Side-chain replacements in a minibinder against a bacterial antibiotic biosynthesis monooxygenase

A phenylalanine projecting from a helix marked the binding site on the target, a bacterial antibiotic biosynthesis monooxygenase. Aliphatic side chains from a strand and a loop lay beside it, and lysine, arginine and glutamate residues lined the site. A 94-residue minibinder covered this surface mainly with its third and fourth helices. All structures and binding changes described here were computed from predicted interfaces, and none was measured.

Target sequence: MAESKVTVIARIRAKTDKVQQVRGELLKLLAPTRAENGCINFDMHQGVTDQSQFLFHENWTSEAALKAHFETPHIKNWLRQAEGLLAEPLEVTLWSRVA

Starting binder sequence: ESEFERKARADALAKRLARRLSEALERADDDGGPDRVVESFRREIRSLSEDAYFYLGLSVAGYAAAASDSRVLDALLRGMDVAFDMWGRKKAQQ

Computed backbone of the complex, before any changes:
């Protein structure tokens, strides 16, 4: 049985004086996340007009793969390194691919 | 309960957990305060549905990333692990 694929949009807003630090920490996630079982893609974007905003477009083979992603050392380290750097809570939303 | 309502409830619980952890640290009357808040959270969520645990884990992670005190952050990470562990246990029973 093919498990339901999960599409994720993660949104991060850095404090205005922490943008470069947040950008650097997020870039460290790319290689280890893309190597995870169940990661289909993990694409990082920065806001064009508001460069304090970052967006990840992600696809995972299952909810279990996404759960495992949040339990990895590299994500837990990112969450610890984010201390004091973000202007608002990290937002993770789930999407169904239509086309 | 709709998926939207389930996610909204998860966000409210995560926000409440973050607030209670901050309050426990401000009280400074017991070094075990944050741990007791996480244990109370574990008991509070035992009755939630399987899908609610998944959204709860995601929501708690969001608040952990925004924490400005390392002790609050570490306790929120434990809360995230609790929610995802409960989700995994419900899945294993199926």
């Amino acid at each position: 049985m093919a498990e339901s694929k999960v599409t994720v949009i993660a949104r991060i807003r850095a404090k205005t004086d922490k943008v470069q630090q947040v950008r650097g920490e997020l870039l460290k996630l790319l290689a280890p996340t893309r190597a995870e079982n169940g990661c289909i893609n993990f694409d990082m974007h920065q806001g064009v007009t508001d460069q304090s905003q970052f967006l990840f477009h992600e696809n995972w083979t299952s909810e279990a793969a996404l759960k495992a992603h949040f339990e990895t050392p590299h994500i837990k380290n990112w969450l610890r390194q984010a201390e004091g750097l973000l202007a608002e809570p990290l937002e993770v939303t789930l999407w169904s691919r239509v086309a | 309960e709709s998926e939207f309502e389930r996610k909204a409830r998860a966000d409210a619980l995560a926000k409440r957990l973050a607030r209670r952890l901050s309050e426990a640290l401000e009280r400074a009357d017991d070094d075990g305060g944050p741990d007791r808040v996480v244990e109370s959270f574990r008991r509070e969520i035992r009755s939630l549905s399987e899908d609610a645990y998944f959204y709860l884990g995601l929501s708690v992670a969001g608040y952990a990333a925004a924490a400005s005190d390392s002790r609050v952050l570490d306790a929120l990470l434990r809360g995230m692990d609790v929610a995802f562990d409960m989700w995994g246990r419900k899945k294993a029973q199926q």

Every replacement was made in the binder and compared with the reference, the best design up to that point, beginning with the starting sequence.

Trial 1 combined F54S and M80L and was predicted to destabilize the complex greatly. On helix 3, F54 had lain against target E63, L66, K67 and L94, while M80 on helix 4 had met target F70. The variant could not be placed reliably. Losing the aromatic ring was a plausible cause, but the replacements were not tested separately.

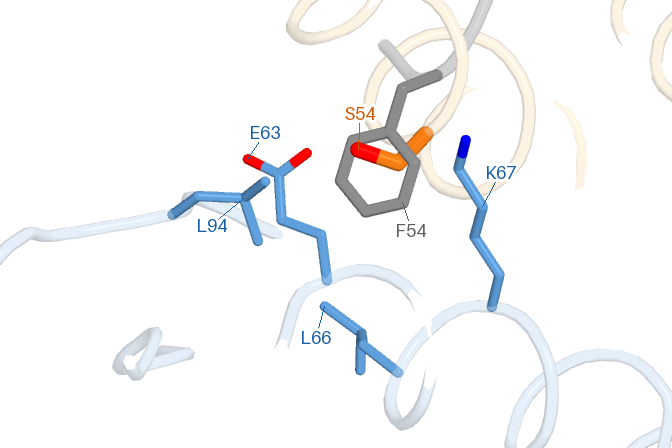
F54S is shown with the old side chain in gray, the new one in orange, and target E63, L66, K67 and L94 in blue. Only one of the repeated predictions is pictured each time, with dashes for its possible hydrogen bonds; the discussion ignores those that don't recur across predictions.

In trial 2, L58M was predicted to destabilize the complex. Methionine kept this helix 3 position in contact with target F70, V92 and L94 and also reached L66. Lost contacts therefore offered no explanation, although branched, less flexible leucine may have fitted the hydrophobic patch better.

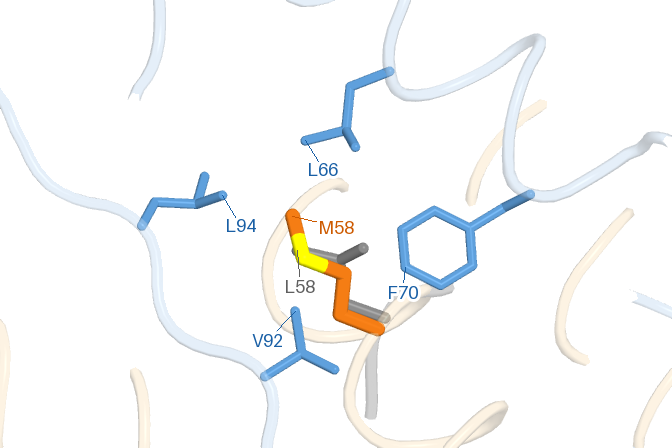
L58M is shown beside target L66, F70, V92 and L94.

Trial 3, S70Q, left predicted stability essentially unchanged. This helix 4 residue hydrogen-bonded to target E83 through its backbone, which glutamine could do as readily as serine. The reference kept S70.

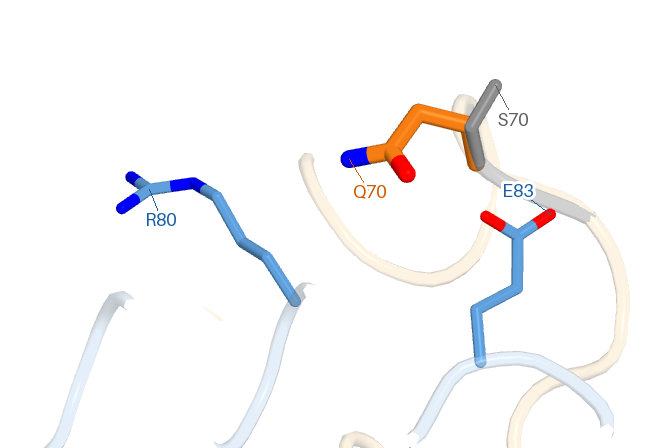
S70Q appears with target R80 and E83.

Strong destabilization was predicted for F84S in trial 4. The phenylalanine on helix 4 had rested against target K67 and F70, and no dependable binding mode emerged with serine. A small polar group probably could not cover the target's ring and lysine stem.

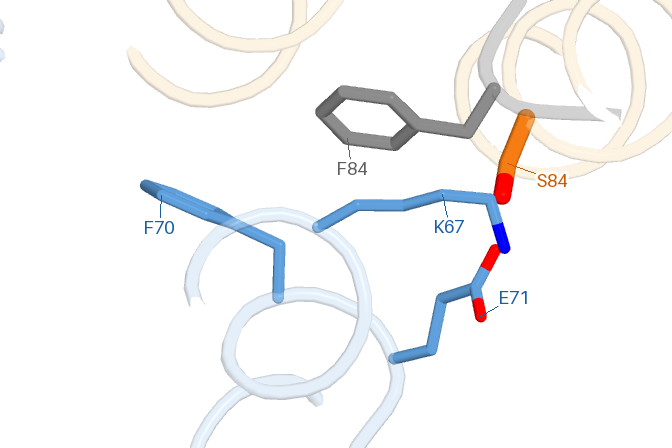
F84S is overlaid on the earlier design's pose, near target K67, F70 and E71.

Trial 5 paired A64L with A65I on helix 3 and was predicted to destabilize the complex. L64 gained firmer contact with target L79, and position 65 exchanged target L90 for L79, A82, L86 and P89. However, binder A66 left target P89, and the backbone hydrogen bonds from binder A67 and S70 to target G84 and E83 disappeared. The combined bulk may have pushed the neighboring backbone away.

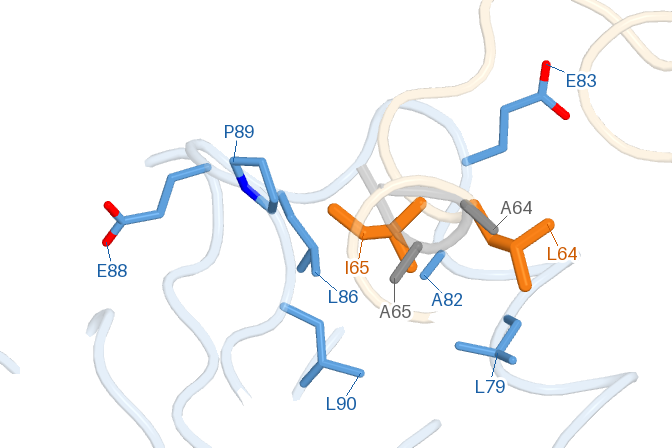
A64L and A65I are drawn with target L79, A82, L86, P89 and L90.

F84H, in trial 6, was predicted to destabilize the complex severely. Where phenylalanine had contacted target K67 and F70, histidine gave no trustworthy placement. Together with the serine result, this suggested that the position needed a hydrophobic ring and that a polar one would not serve.

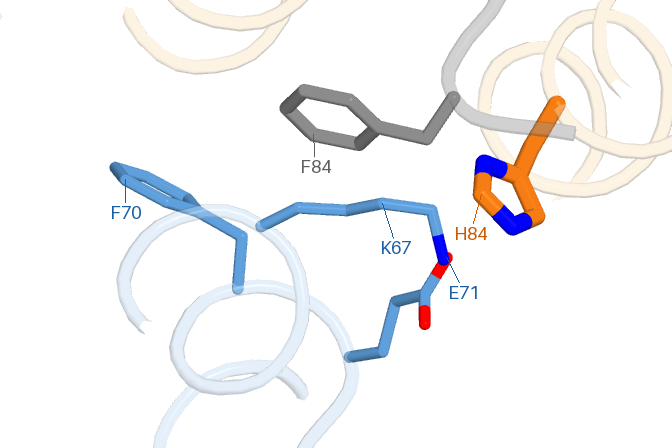
F84H is superimposed on the earlier design's pose, with target K67, F70 and E71.

Trial 7 introduced G62L, a destabilizing replacement in the prediction. Leucine contacted target L90 and V92, but the backbone hydrogen bond between glycine and target L90 was lost. Along helix 3, binder Y55, L58 and Y63 also parted from target L94, V92 and P89, respectively. Glycine probably allowed the backbones to approach closely.

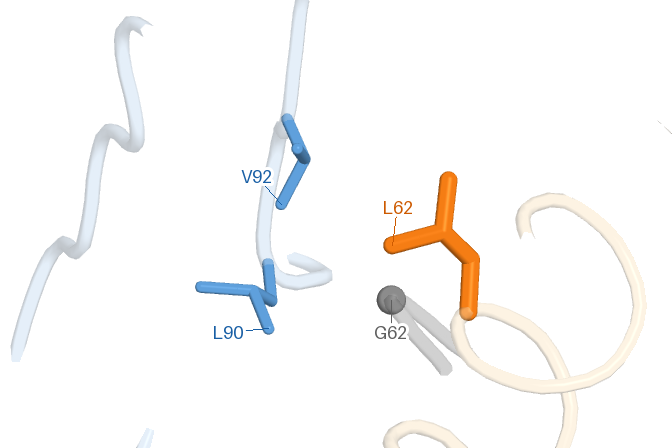
G62L is shown next to target L90 and V92.

L13I made no appreciable difference to predicted stability in trial 8 and was not retained. Neither side chain at this helix 1 position made persistent contact with the target.

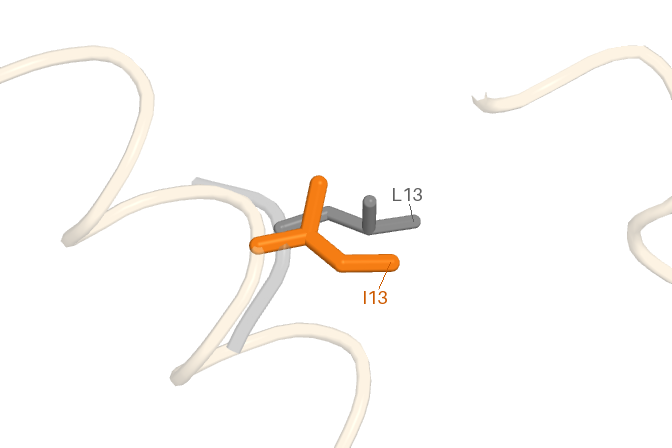
L13I is shown with no target residue near enough to draw.

For trial 9, the model predicted that L73M would destabilize the complex. Leucine on helix 4 had lain against target R80 and E83, whereas methionine reached only R80. The branched side chain may have better covered the aliphatic parts of these charged residues.

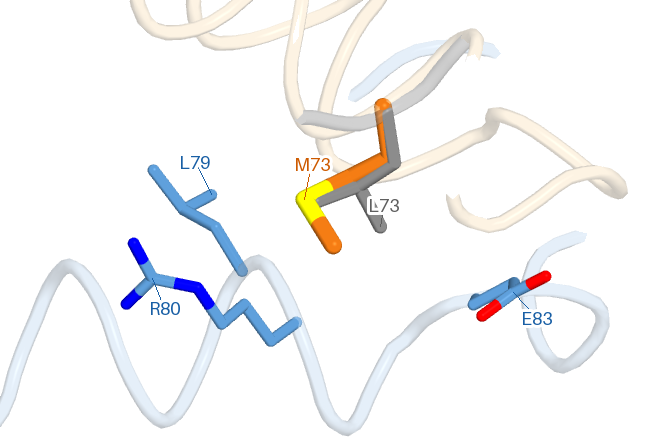
L73M appears beside target L79, R80 and E83.

Trial 10, G88S, was predicted to stabilize the complex and became the reference. Glycine had made no lasting target contact, and serine only grazed target K67. Binder E50 also came near the like-charged target E63, so the contacts did not readily explain the gain. Replacing a flexible glycine may have steadied helix 4.

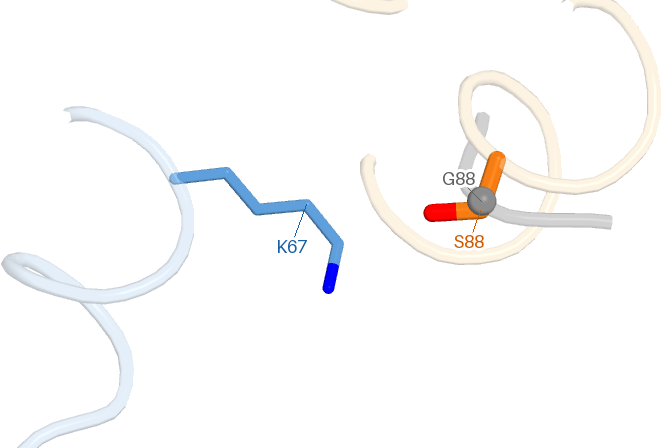
G88S is drawn with target K67.

In trial 11, E50L was predicted to stabilize the complex, and it joined G88S in the reference. The glutamate on helix 3 had sat near target E63, whereas leucine made no persistent target contact. Binder D51 also ceased to lie near E63, and binder S88 formed a hydrogen bond with target K67. Relief of charge repulsion was a likelier explanation than new packing.

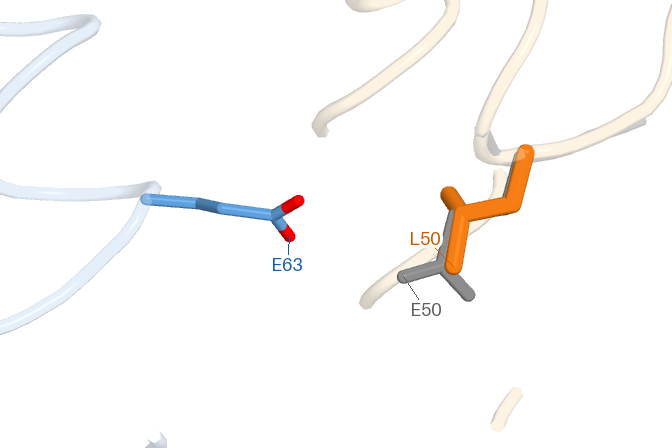
E50L is shown with target E63.

Predicted stability stayed about level with D69H in trial 12, so the reference stood. Both side chains at this loop position merely brushed target E83, and the loss of a contact between binder A65 and target W78 had no evident cost.

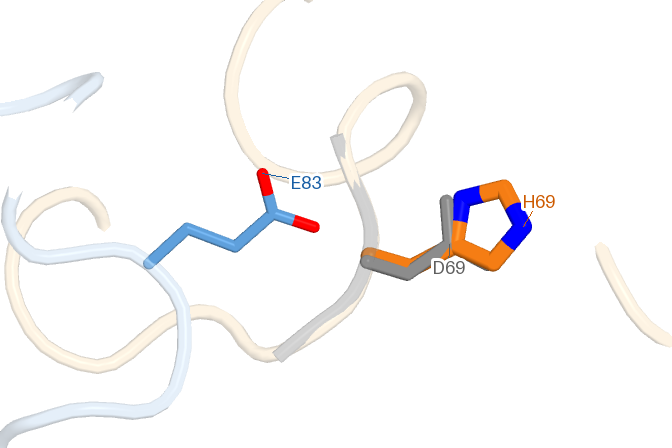
D69H appears alongside target E83.

Together, S70Y and F84D were predicted to destabilize the complex greatly in trial 13. S70 had bonded through its backbone to target E83, and F84 had covered target K67 and F70, but the variant's position was uncertain. Earlier results pointed to F84D, although a contribution from S70Y could not be excluded.

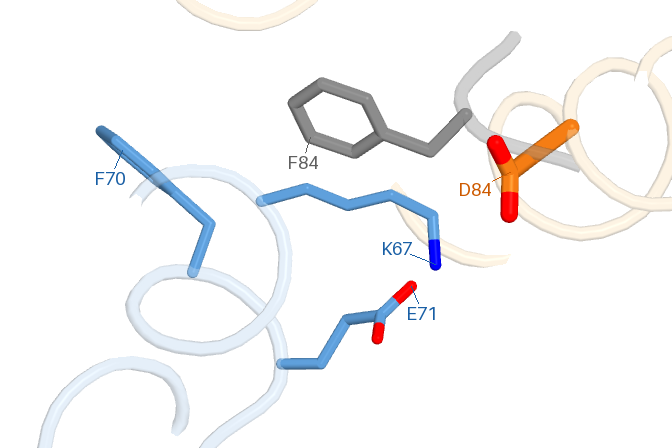
F84D is laid over the earlier design's pose, beside target K67, F70 and E71.

Trial 14 combined A64I and L77M, which were predicted to stabilize the complex and were both carried forward. I64 settled against target L79, which alanine had scarcely reached, while position 77 on helix 4 traded target L79 for K76 and kept R80. Binder A65 gained target L86, although binder F54 lost target K67 and binder A67 lost its backbone bond to target G84. The new side chains may have shared this surface more effectively, but neither was tested alone.

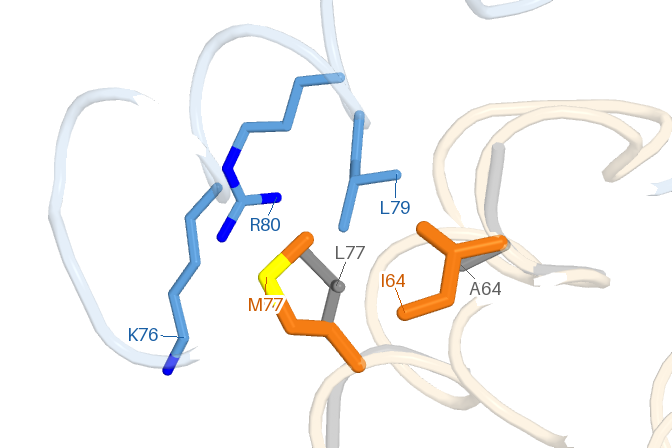
A64I and L77M are shown with target K76, L79 and R80.

A large destabilization was predicted for Y63R with A65M in trial 15. On helix 3, arginine kept little of the tyrosine's contact with target P89. Position 65 moved from target A82 and L86 to W78, L79, L86 and L90, and binder M77 and M80 gained target L79. Loss of ring packing against proline or crowding at position 65 may have outweighed these additions.

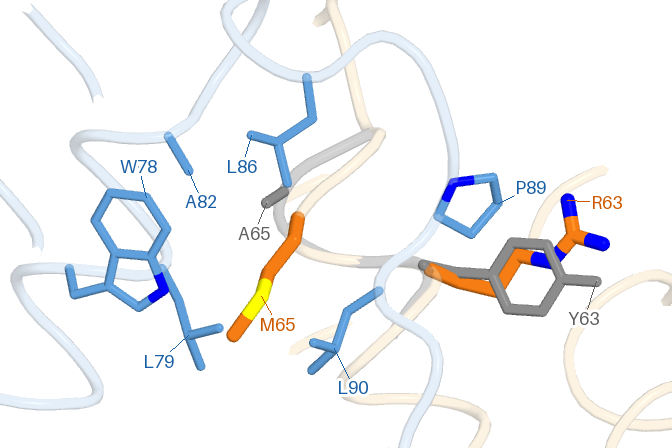
Y63R and A65M appear with target W78, L79, A82, L86, P89 and L90.

Y55L was predicted to destabilize the complex in trial 16. The tyrosine on helix 3 had rested on target L94, which the shorter leucine hardly reached. Renewed contact between binder F54 and target K67 apparently did not compensate.

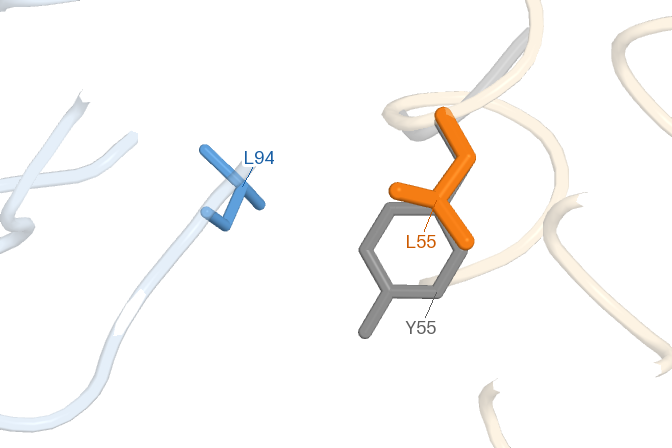
Y55L is drawn beside target L94.

In trial 17, S88Y was computed to be strongly destabilizing. The serine's hydrogen bond to target K67 gave way to a glancing contact. Since glycine had also lacked that bond, poor accommodation of the bulky ring may have added to the loss.

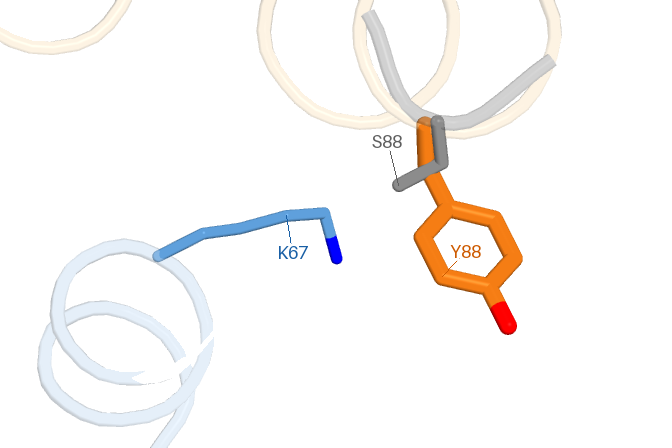
S88Y is shown near target K67.

Trial 18 placed A67Q and D69Y in the loop between helices 3 and 4 and was predicted to destabilize the complex sharply. Both original residues had only skimmed target E83, yet the variant had no reliable binding mode. Those faint contacts did not explain so large an effect.

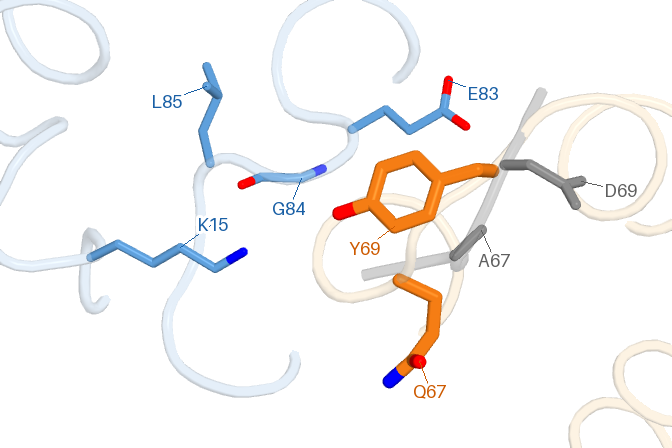
A67Q and D69Y are drawn with target K15, E83, G84 and L85.

The best design overall was that of trial 14, carrying E50L, A64I, L77M and G88S. Its interface was modelled with confidence, and its complex was predicted to be far more stable than the starting one.

Final binder sequence: ESEFERKARADALAKRLARRLSEALERADDDGGPDRVVESFRREIRSLSLDAYFYLGLSVAGYIAAASDSRVLDALMRGMDVAFDMWSRKKAQQ

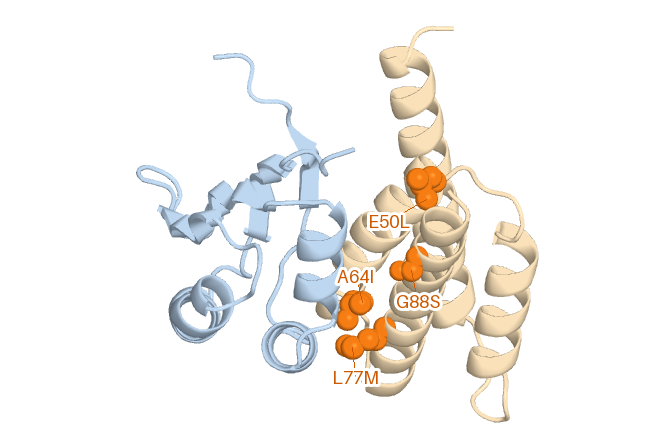
The final complex is shown with the target in pale blue, the binder in pale orange and the side chains that differ from the start as orange spheres.

Overall, the predictions favored a hydrophobic binder face around target F70, formed by L58, A61, M80 and F84, with the clearest preference being for phenylalanine at 84. They favored aromatic residues at binder 55 and probably 54 against target L94, and possibly at 63 against target P89. Leucine was preferred to methionine at binder 58 and 73, and glycine at 62 preserved the backbone bond to target L90. Binder I64 and M77 were favored as a pair over target K76, L79 and R80.

At the rim, the predictions favored an uncharged residue at binder 50 and a small hydrogen-bonding one at 88, alongside the unvaried salt bridges from binder D74 and D81 to target R80 and K76. They argued against polar residues at binder 84, bulk at 62 or 88 and, on the evidence of paired replacements only, enlarging A65 or the loop residues A67 and D69 together.